The surface this binder covers, on a 2Fe-2S ferredoxin-type domain-containing protein from Cytophagales, is made mostly of loops. A cysteine-bearing loop runs through it, with an arginine-rich helix on one side and a largely hydrophobic patch on the other. The binder, a 78-residue miniprotein, lays two helices across it.

Target: MPTLTVQNLPAASAVPVPAGTTLLAALQAAGHDWMHACGAKGRCTTCRLLVTSGLEALTPPTAAELRYRAAGRLLETERLTCQARLPEGHITGRVPVALQLPHVQYSAE

Starting binder: GDERLEIVKKIKKEFEKELTEKIDEVEKKIDNTDEIEDFVDKLGHEFLEGLQSGKNPEEVYEKGMKKAEKFVDEMISS

Predicted complex (target, then binder):
């Protein structure tokens, strides 16, 4: 079972990411409130995750992600959680400060 | 505390739902990916900044929806 750990959420629990699902769908299934202003269709970067380890285990960037990178709105170390899938392995990441929701508690570690 | 955070949570959900519906309408009629992506990304971040800065969530929502409605009108009614 592929997994994602979001390092700045409480409990830092590993979220199961079934190979056929997006990171966003897996985060939502685990009960995490995650920003996705555009309806999870790759039409914005509000769902982005900063990947701190395991970046190469994710599916390749989509055309939408490449357009946002070219526009300077997505870093090469960031992925859109509505676009990226994890076929196998484990990744770690962080919620960027700009995307943190006021009603969610985040941790430094 | 709790009352504002519950309003923020509700407003965030409603904003995501309504914006999605409006942009889906535009995409049915207009094949201009760059302009749609530019608008939606900027609006989504502006909305989030409003919530993070402690502004009134309902006012942040109304301001965002007015912008979204104008965008739909401009893209469809040209």
């Amino acid at each position: 079972m592929p997994t994602l750990t979001v390092q700045n959420l409480p409990a830092a629990s590993a979220v199961p990411v079934p190979a056929g699902t997006t990171l966003l769908a897996a985060l939502q299934a685990a009960g995490h409130d995650w920003m996705h202003a555009c309806g999870a269709k790759g039409r914005c970067t509000t769902c982005r995750l900063l990947v701190t380890s395991g970046l190469e285990a994710l599916t390749p960037p989509t055309a939408a992600e490449l357009r946002y990178r070219a526009a300077g709105r997505l870093l090469e170390t960031e992925r859109l959680t509505c676009q990226a899938r994890l076929p196998e392995g484990h990744i770690t990441g962080r919620v960027p400060v700009a995307l943190q929701l006021p009603h969610v508690q985040y941790s430094a570690e | 505390g709790d009352e504002r955070l519950e309003i923020v949570k509700k407003i965030k959900k409603e904003f995501e739902k309504e914006l999605t519906e409006k942009i889906d309408e535009v995409e049915k009629k207009i094949d201009n990916t760059d302009e749609i992506e530019d608008f939606v990304d900027k609006l989504g971040h502006e909305f989030l900044e409003g919530l993070q800065s402690g502004k009134n969530p309902e006012e942040v929502y109304e301001k965002g929806m007015k912008k979204a409605e104008k965008f739909v009108d401009e893209m469809i009614s040209s």

All structures and outcomes here are computed, not measured, each effect coming from a comparison of predicted interfaces. Labels such as D33 always mean target residues, while binder residues go by position. Each trial modifies the best design so far and is compared with it.

Trial 1 changes L to M at position 5, K to F at 9 and L to F at 48, and is predicted to be damaging. In the first helix, the methionine loses P102 and the new ring at 9 reaches D33, whose charge it cannot complement. In the second, the ring at 48 adds T46 and L101 to the leucine's partners, M35 and L99. Wider contact need not mean better fit.

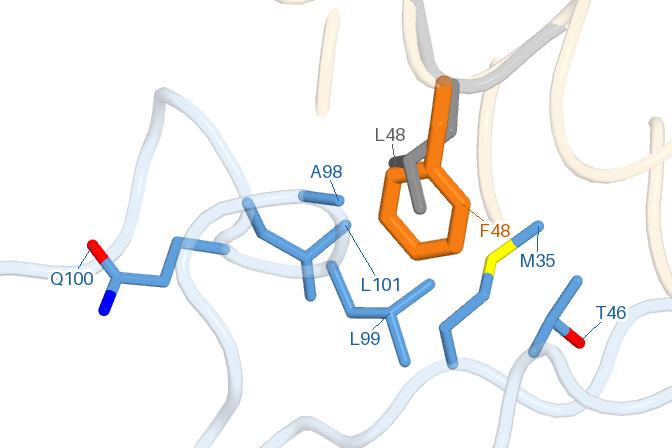
L to F at position 48 near M35, T46, L99 and L101, with the old side chain gray, the new orange and target residues blue. Throughout, dashed lines are the polar contacts of just the one model drawn; the text follows the consensus of the predictions, so the two can differ.

Trial 2, Q to R at position 52, is predicted to be tolerated. Arginine keeps glutamine's hydrogen bonds to the V97 and Q100 backbone, trading the one to A98 for packing. Either long polar side chain seems to serve, and glutamine stays.

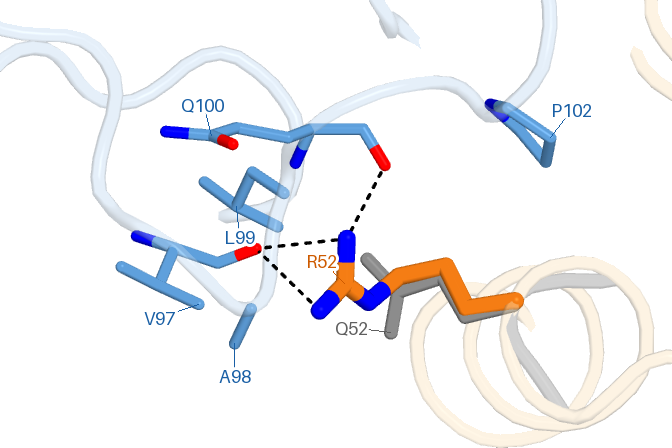
Q to R at position 52, beside V97, A98 and Q100.

In trial 3, E to Q at position 3, E to W at 37 and V to S at 40 are together predicted to be advantageous. Tryptophan gives up a salt bridge with R67 but lies against R43 and R67, a common arrangement for aromatic rings and arginines. Serine replaces packing on C38 with a hydrogen bond to the R43 backbone, while position 3 has no steady contact. Credit cannot be divided, and all three are carried forward.

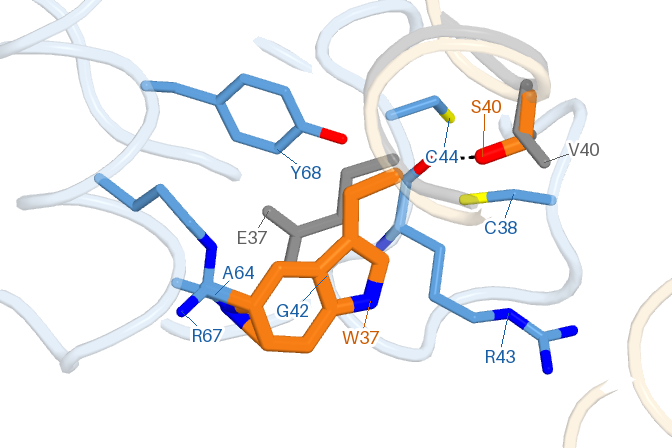
E to W at position 37 and V to S at 40, with C38, R43, R67 and Y68.

Trial 4 combines K to I at position 12, E to A at 16, D to E at 41 and K to S at 42, with a damaging predicted effect. Isoleucine cannot make lysine's salt bridge to D33 or its hydrogen bond to the W34 backbone, and alanine loses the bond to the H36 backbone. These losses may outweigh removing a positive charge near R73, since glutamate at 41 preserves aspartate's contacts.

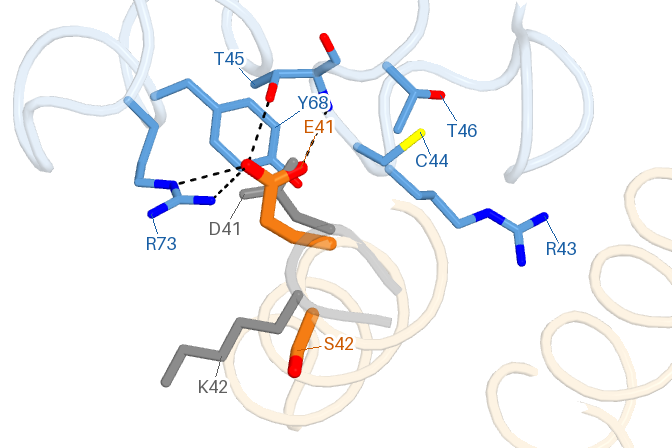
D to E at position 41 and K to S at 42, near T45, Y68 and R73.

For trial 5, K to M at position 12, I to Y at 23, D to W at 41 and L to V at 48 are predicted to be damaging. Methionine keeps lysine's packing on M35 and L101 without its polar bonds. Tryptophan loses the R73 salt bridge and the bond to the T45 backbone. The other two keep their partners, so the lost charge pairs are plausible culprits.

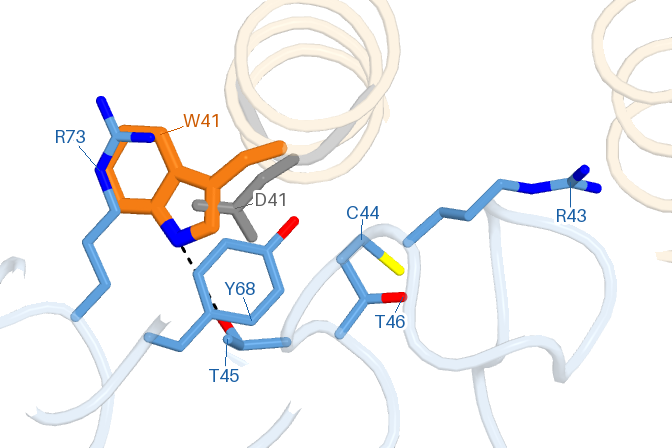
D to W at position 41, among T45, Y68 and R73.

Trial 6 brings L to F at position 5, K to R at 9, K to Q at 12 and D to E at 41, and the prediction is damaging. Arginine at 9 takes over the D33 salt bridge, but the W34 bond disappears. This time glutamate at 41 misses R73, so even a conservative substitution can behave differently in different company.

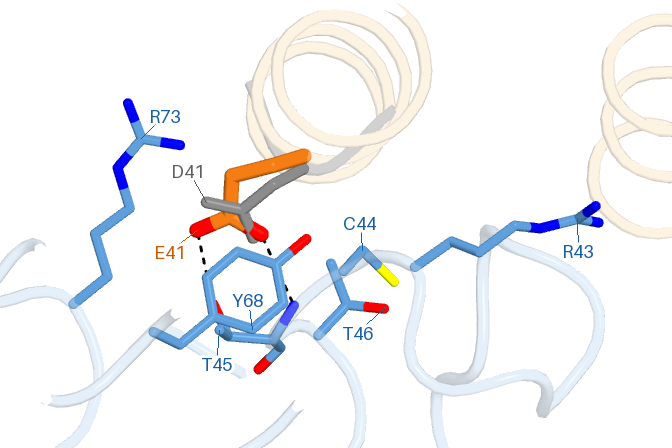
D to E at position 41, with C44, T45, Y68 and R73.

T to E at position 20, trial 7, is predicted to be tolerated. Glutamate still rests on G39 but lacks threonine's hydrogen bond to its backbone, suggesting that this bond is dispensable. Threonine is retained.

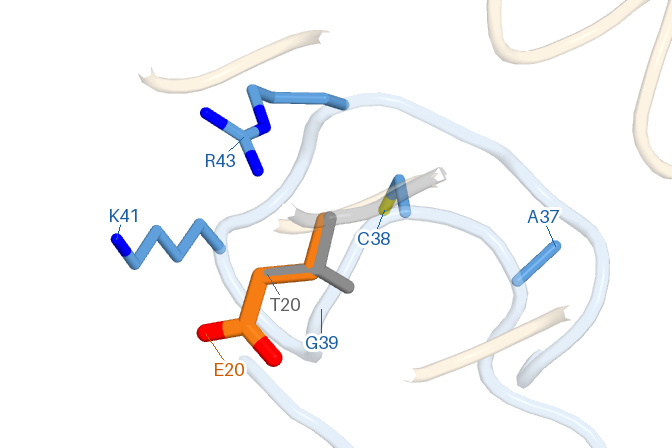
T to E at position 20, beside G39 and K41.

Trial 8 makes L to Y at position 5, K to D at 9, D to Q at 38 and D to Y at 41, and is predicted to be severely damaging. Both salt bridges to R73 vanish, as do the hydrogen bonds from position 41 to T45. Aspartate at 9 also sets a negative charge beside D33. Electrostatics probably suffer on both helices.

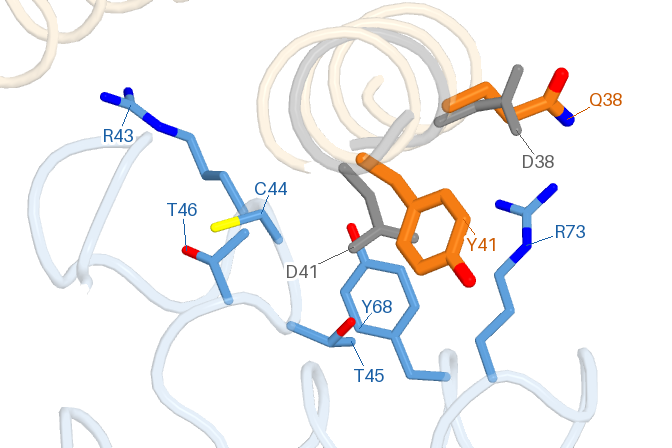
D to Y at position 41 and D to Q at 38, near T45, Y68 and R73.

Trial 9, with E to D at position 16, E to N at 27 and S to D at 40, is predicted to be damaging. The shorter acid at 16 no longer bonds to the H36 backbone. R43 gains a salt bridge from position 40, at the cost of serine's backbone bond, while its bridge from 27 becomes a hydrogen bond.

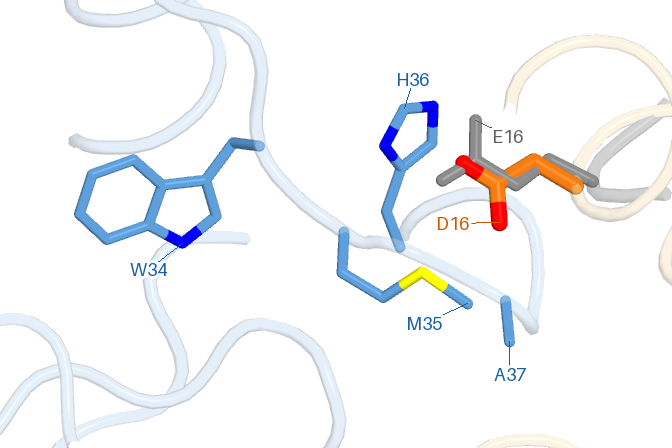
E to D at position 16, next to M35 and H36.

In trial 10, K to R at position 9, L to Y at 19, S to D at 40 and L to Y at 51 are predicted to be damaging. The tyrosines largely lose the leucines' contacts with A37 and P102. Arginine pairs with D33 while lysine at 12 lets go of it, and aspartate's new bridge to R43 evidently does not compensate.

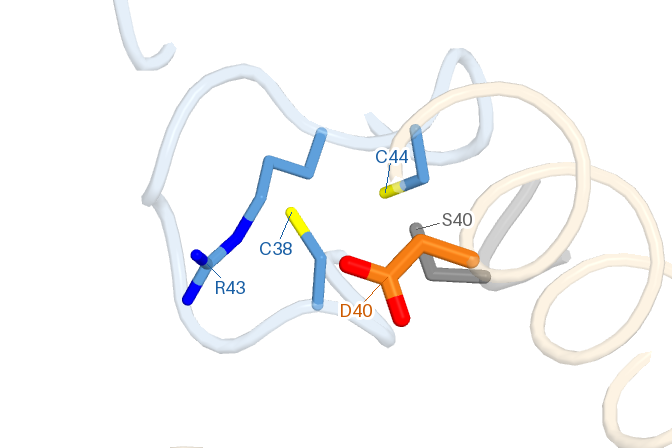
S to D at position 40, with C38, R43 and C44.

Trial 11 changes I to E at position 7, E to D at 18, L to N at 19 and D to I at 34, and is predicted to be advantageous. Where leucine only leaned on A37, asparagine hydrogen-bonds to its backbone. Loops often leave backbone groups available, making this an attractive explanation, though no trial isolates it. Positions 7 and 18 lack steady contacts, and 34 merely grazes R67. All four join the best design so far.

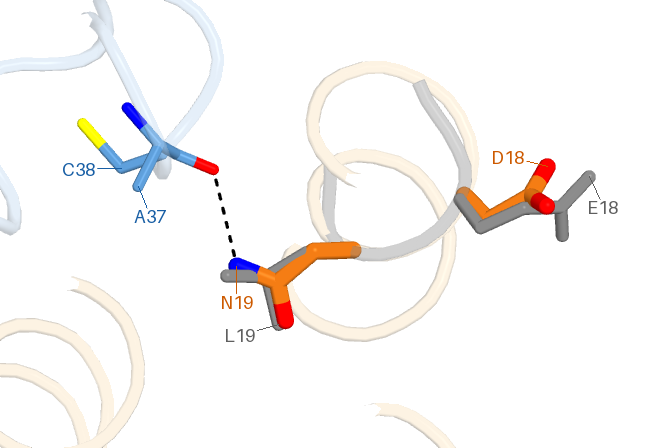
L to N at position 19 and E to D at 18, with A37 and C38.

Trial 12 introduces L to K at position 5, K to R at 12, W to Y at 37 and D to W at 38, and is predicted to be severely damaging. The replaced residues engaged P102, D33, R67 and R73 respectively, spanning the interface. The variant cannot be placed reliably on the target, so its new contacts and the cause remain uncertain.

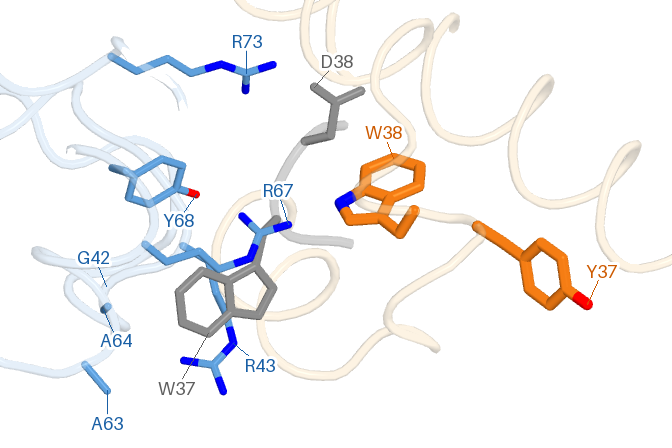
W to Y at position 37 and D to W at 38, overlaid on the earlier design's pose near R67, Y68 and R73.

The predicted effect of trial 13, F to M at position 15, is severely damaging. Phenylalanine only brushes A37 and methionine has no steady partner, so the contacts do not explain this. The ring may support the binder's own fold.

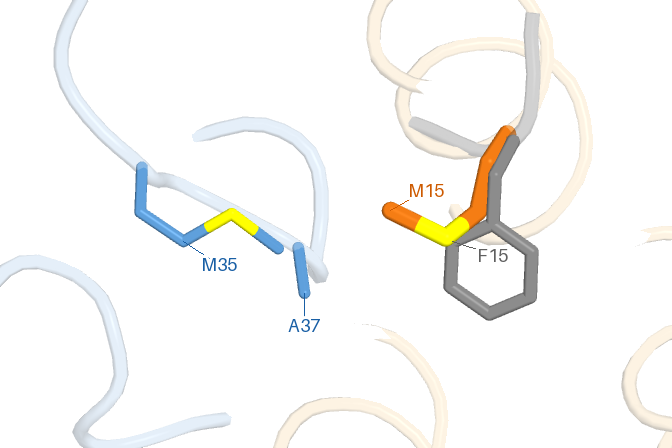
F to M at position 15, near M35 and A37.

Trial 14 groups I to Y at position 23, S to A at 40, F to W at 47 and L to V at 48, and is predicted to be damaging. Alanine loses serine's bond to R43, although tyrosine now reaches that residue. Positions 47 and 48 keep their partners around M35, but their altered sizes may fit less well.

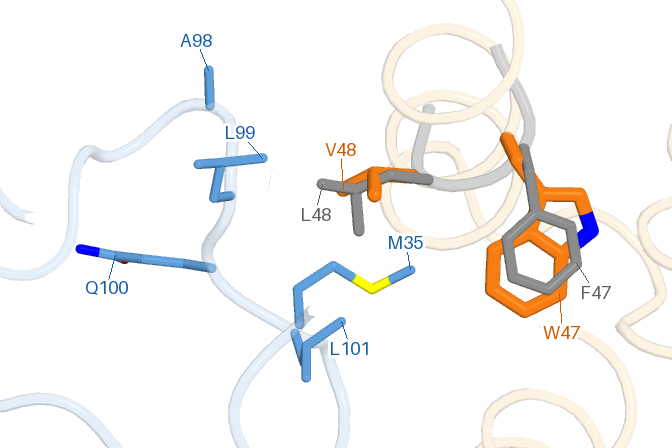
L to V at position 48 and F to W at 47, against M35 and L99.

In trial 15, T to S at position 20 is predicted to be advantageous. Serine leaves G39 and hydrogen-bonds to K41, while isoleucine at 23 gains packing on K41 and R43. Dropping a methyl group may let the helix settle against the loop, even though serine at 40 loses its backbone bond. The substitution is kept.

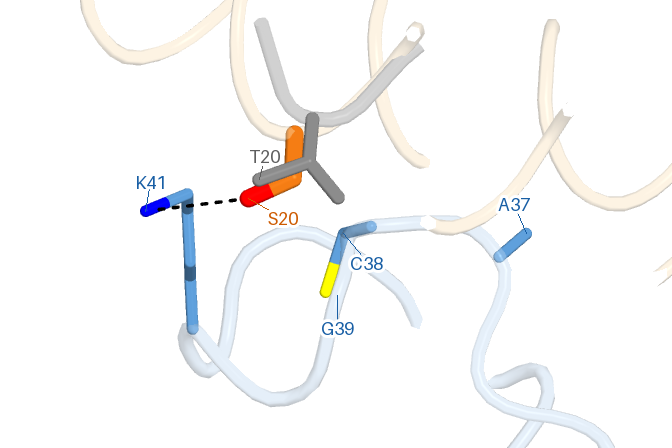
T to S at position 20, with G39 and K41.

Trial 16 makes I to M at position 23, W to E at 37 and K to R at 42, a combination predicted to be damaging. Glutamate restores the R67 salt bridge but gives up tryptophan's packing on R43, A63, A64 and R67. Methionine loses C38 and K41, and arginine keeps a like charge beside R73. Together with trial 3, this suggests that broad packing suits position 37 better than a charge pair.

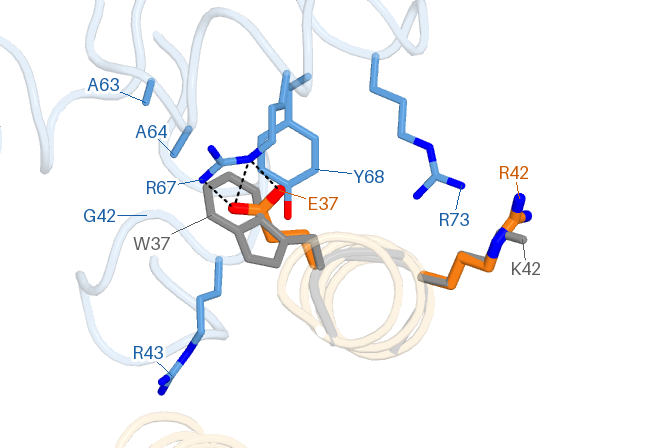
W to E at position 37 and K to R at 42, with R43, R67, Y68 and R73.

With K to R at position 9, I to T at 23, T to S at 33 and L to Y at 48, trial 17 is predicted to be severely damaging. Tyrosine reaches the H36 and A37 backbone but leaves L99, and positions 12 and 47 lose M35. Threonine swaps isoleucine's packing for a hydrogen bond to R43, while the other substitutions change no partners. Disrupted hydrophobic packing is a likely cause.

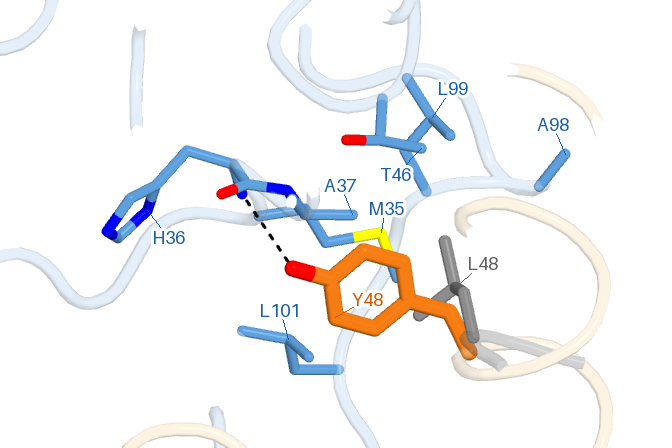
L to Y at position 48, among M35, H36, A37 and L99.

The best design overall carries the substitutions of trials 3, 11 and 15. Its interface is modelled with confidence and predicted to be far better than the starting one.

Final binder: GDQRLEEVKKIKKEFEKDNSEKIDEVEKKIDNTIEIWDFSDKLGHEFLEGLQSGKNPEEVYEKGMKKAEKFVDEMISS

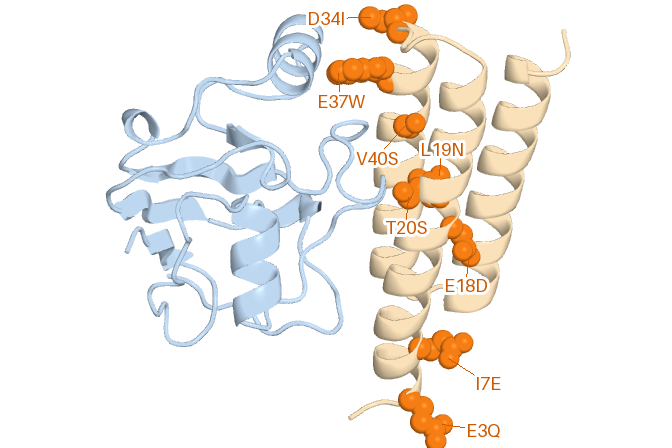
The final complex, with the target pale blue, the binder pale orange and side chains that differ from the start as orange spheres.

Although most positions changed only in groups, the predictions favor a consistent chemistry. On the first helix, they favor lysine at 12 for D33 and W34, glutamate at 16 for H36, asparagine at 19 for A37, serine at 20 for K41, isoleucine at 23 against the loop, and phenylalanine kept at 15. On the second, they favor tryptophan at 37 against the target's arginine-rich helix, serine at 40 beside R43, aspartates at 38 and 41 for R73 and T45, phenylalanine at 47 and leucine at 48 for the M35 patch, and glutamine or arginine at 52. They argue against removing the charges facing D33 and R73, placing an acid near D33, and putting aromatic rings at 41 or 48.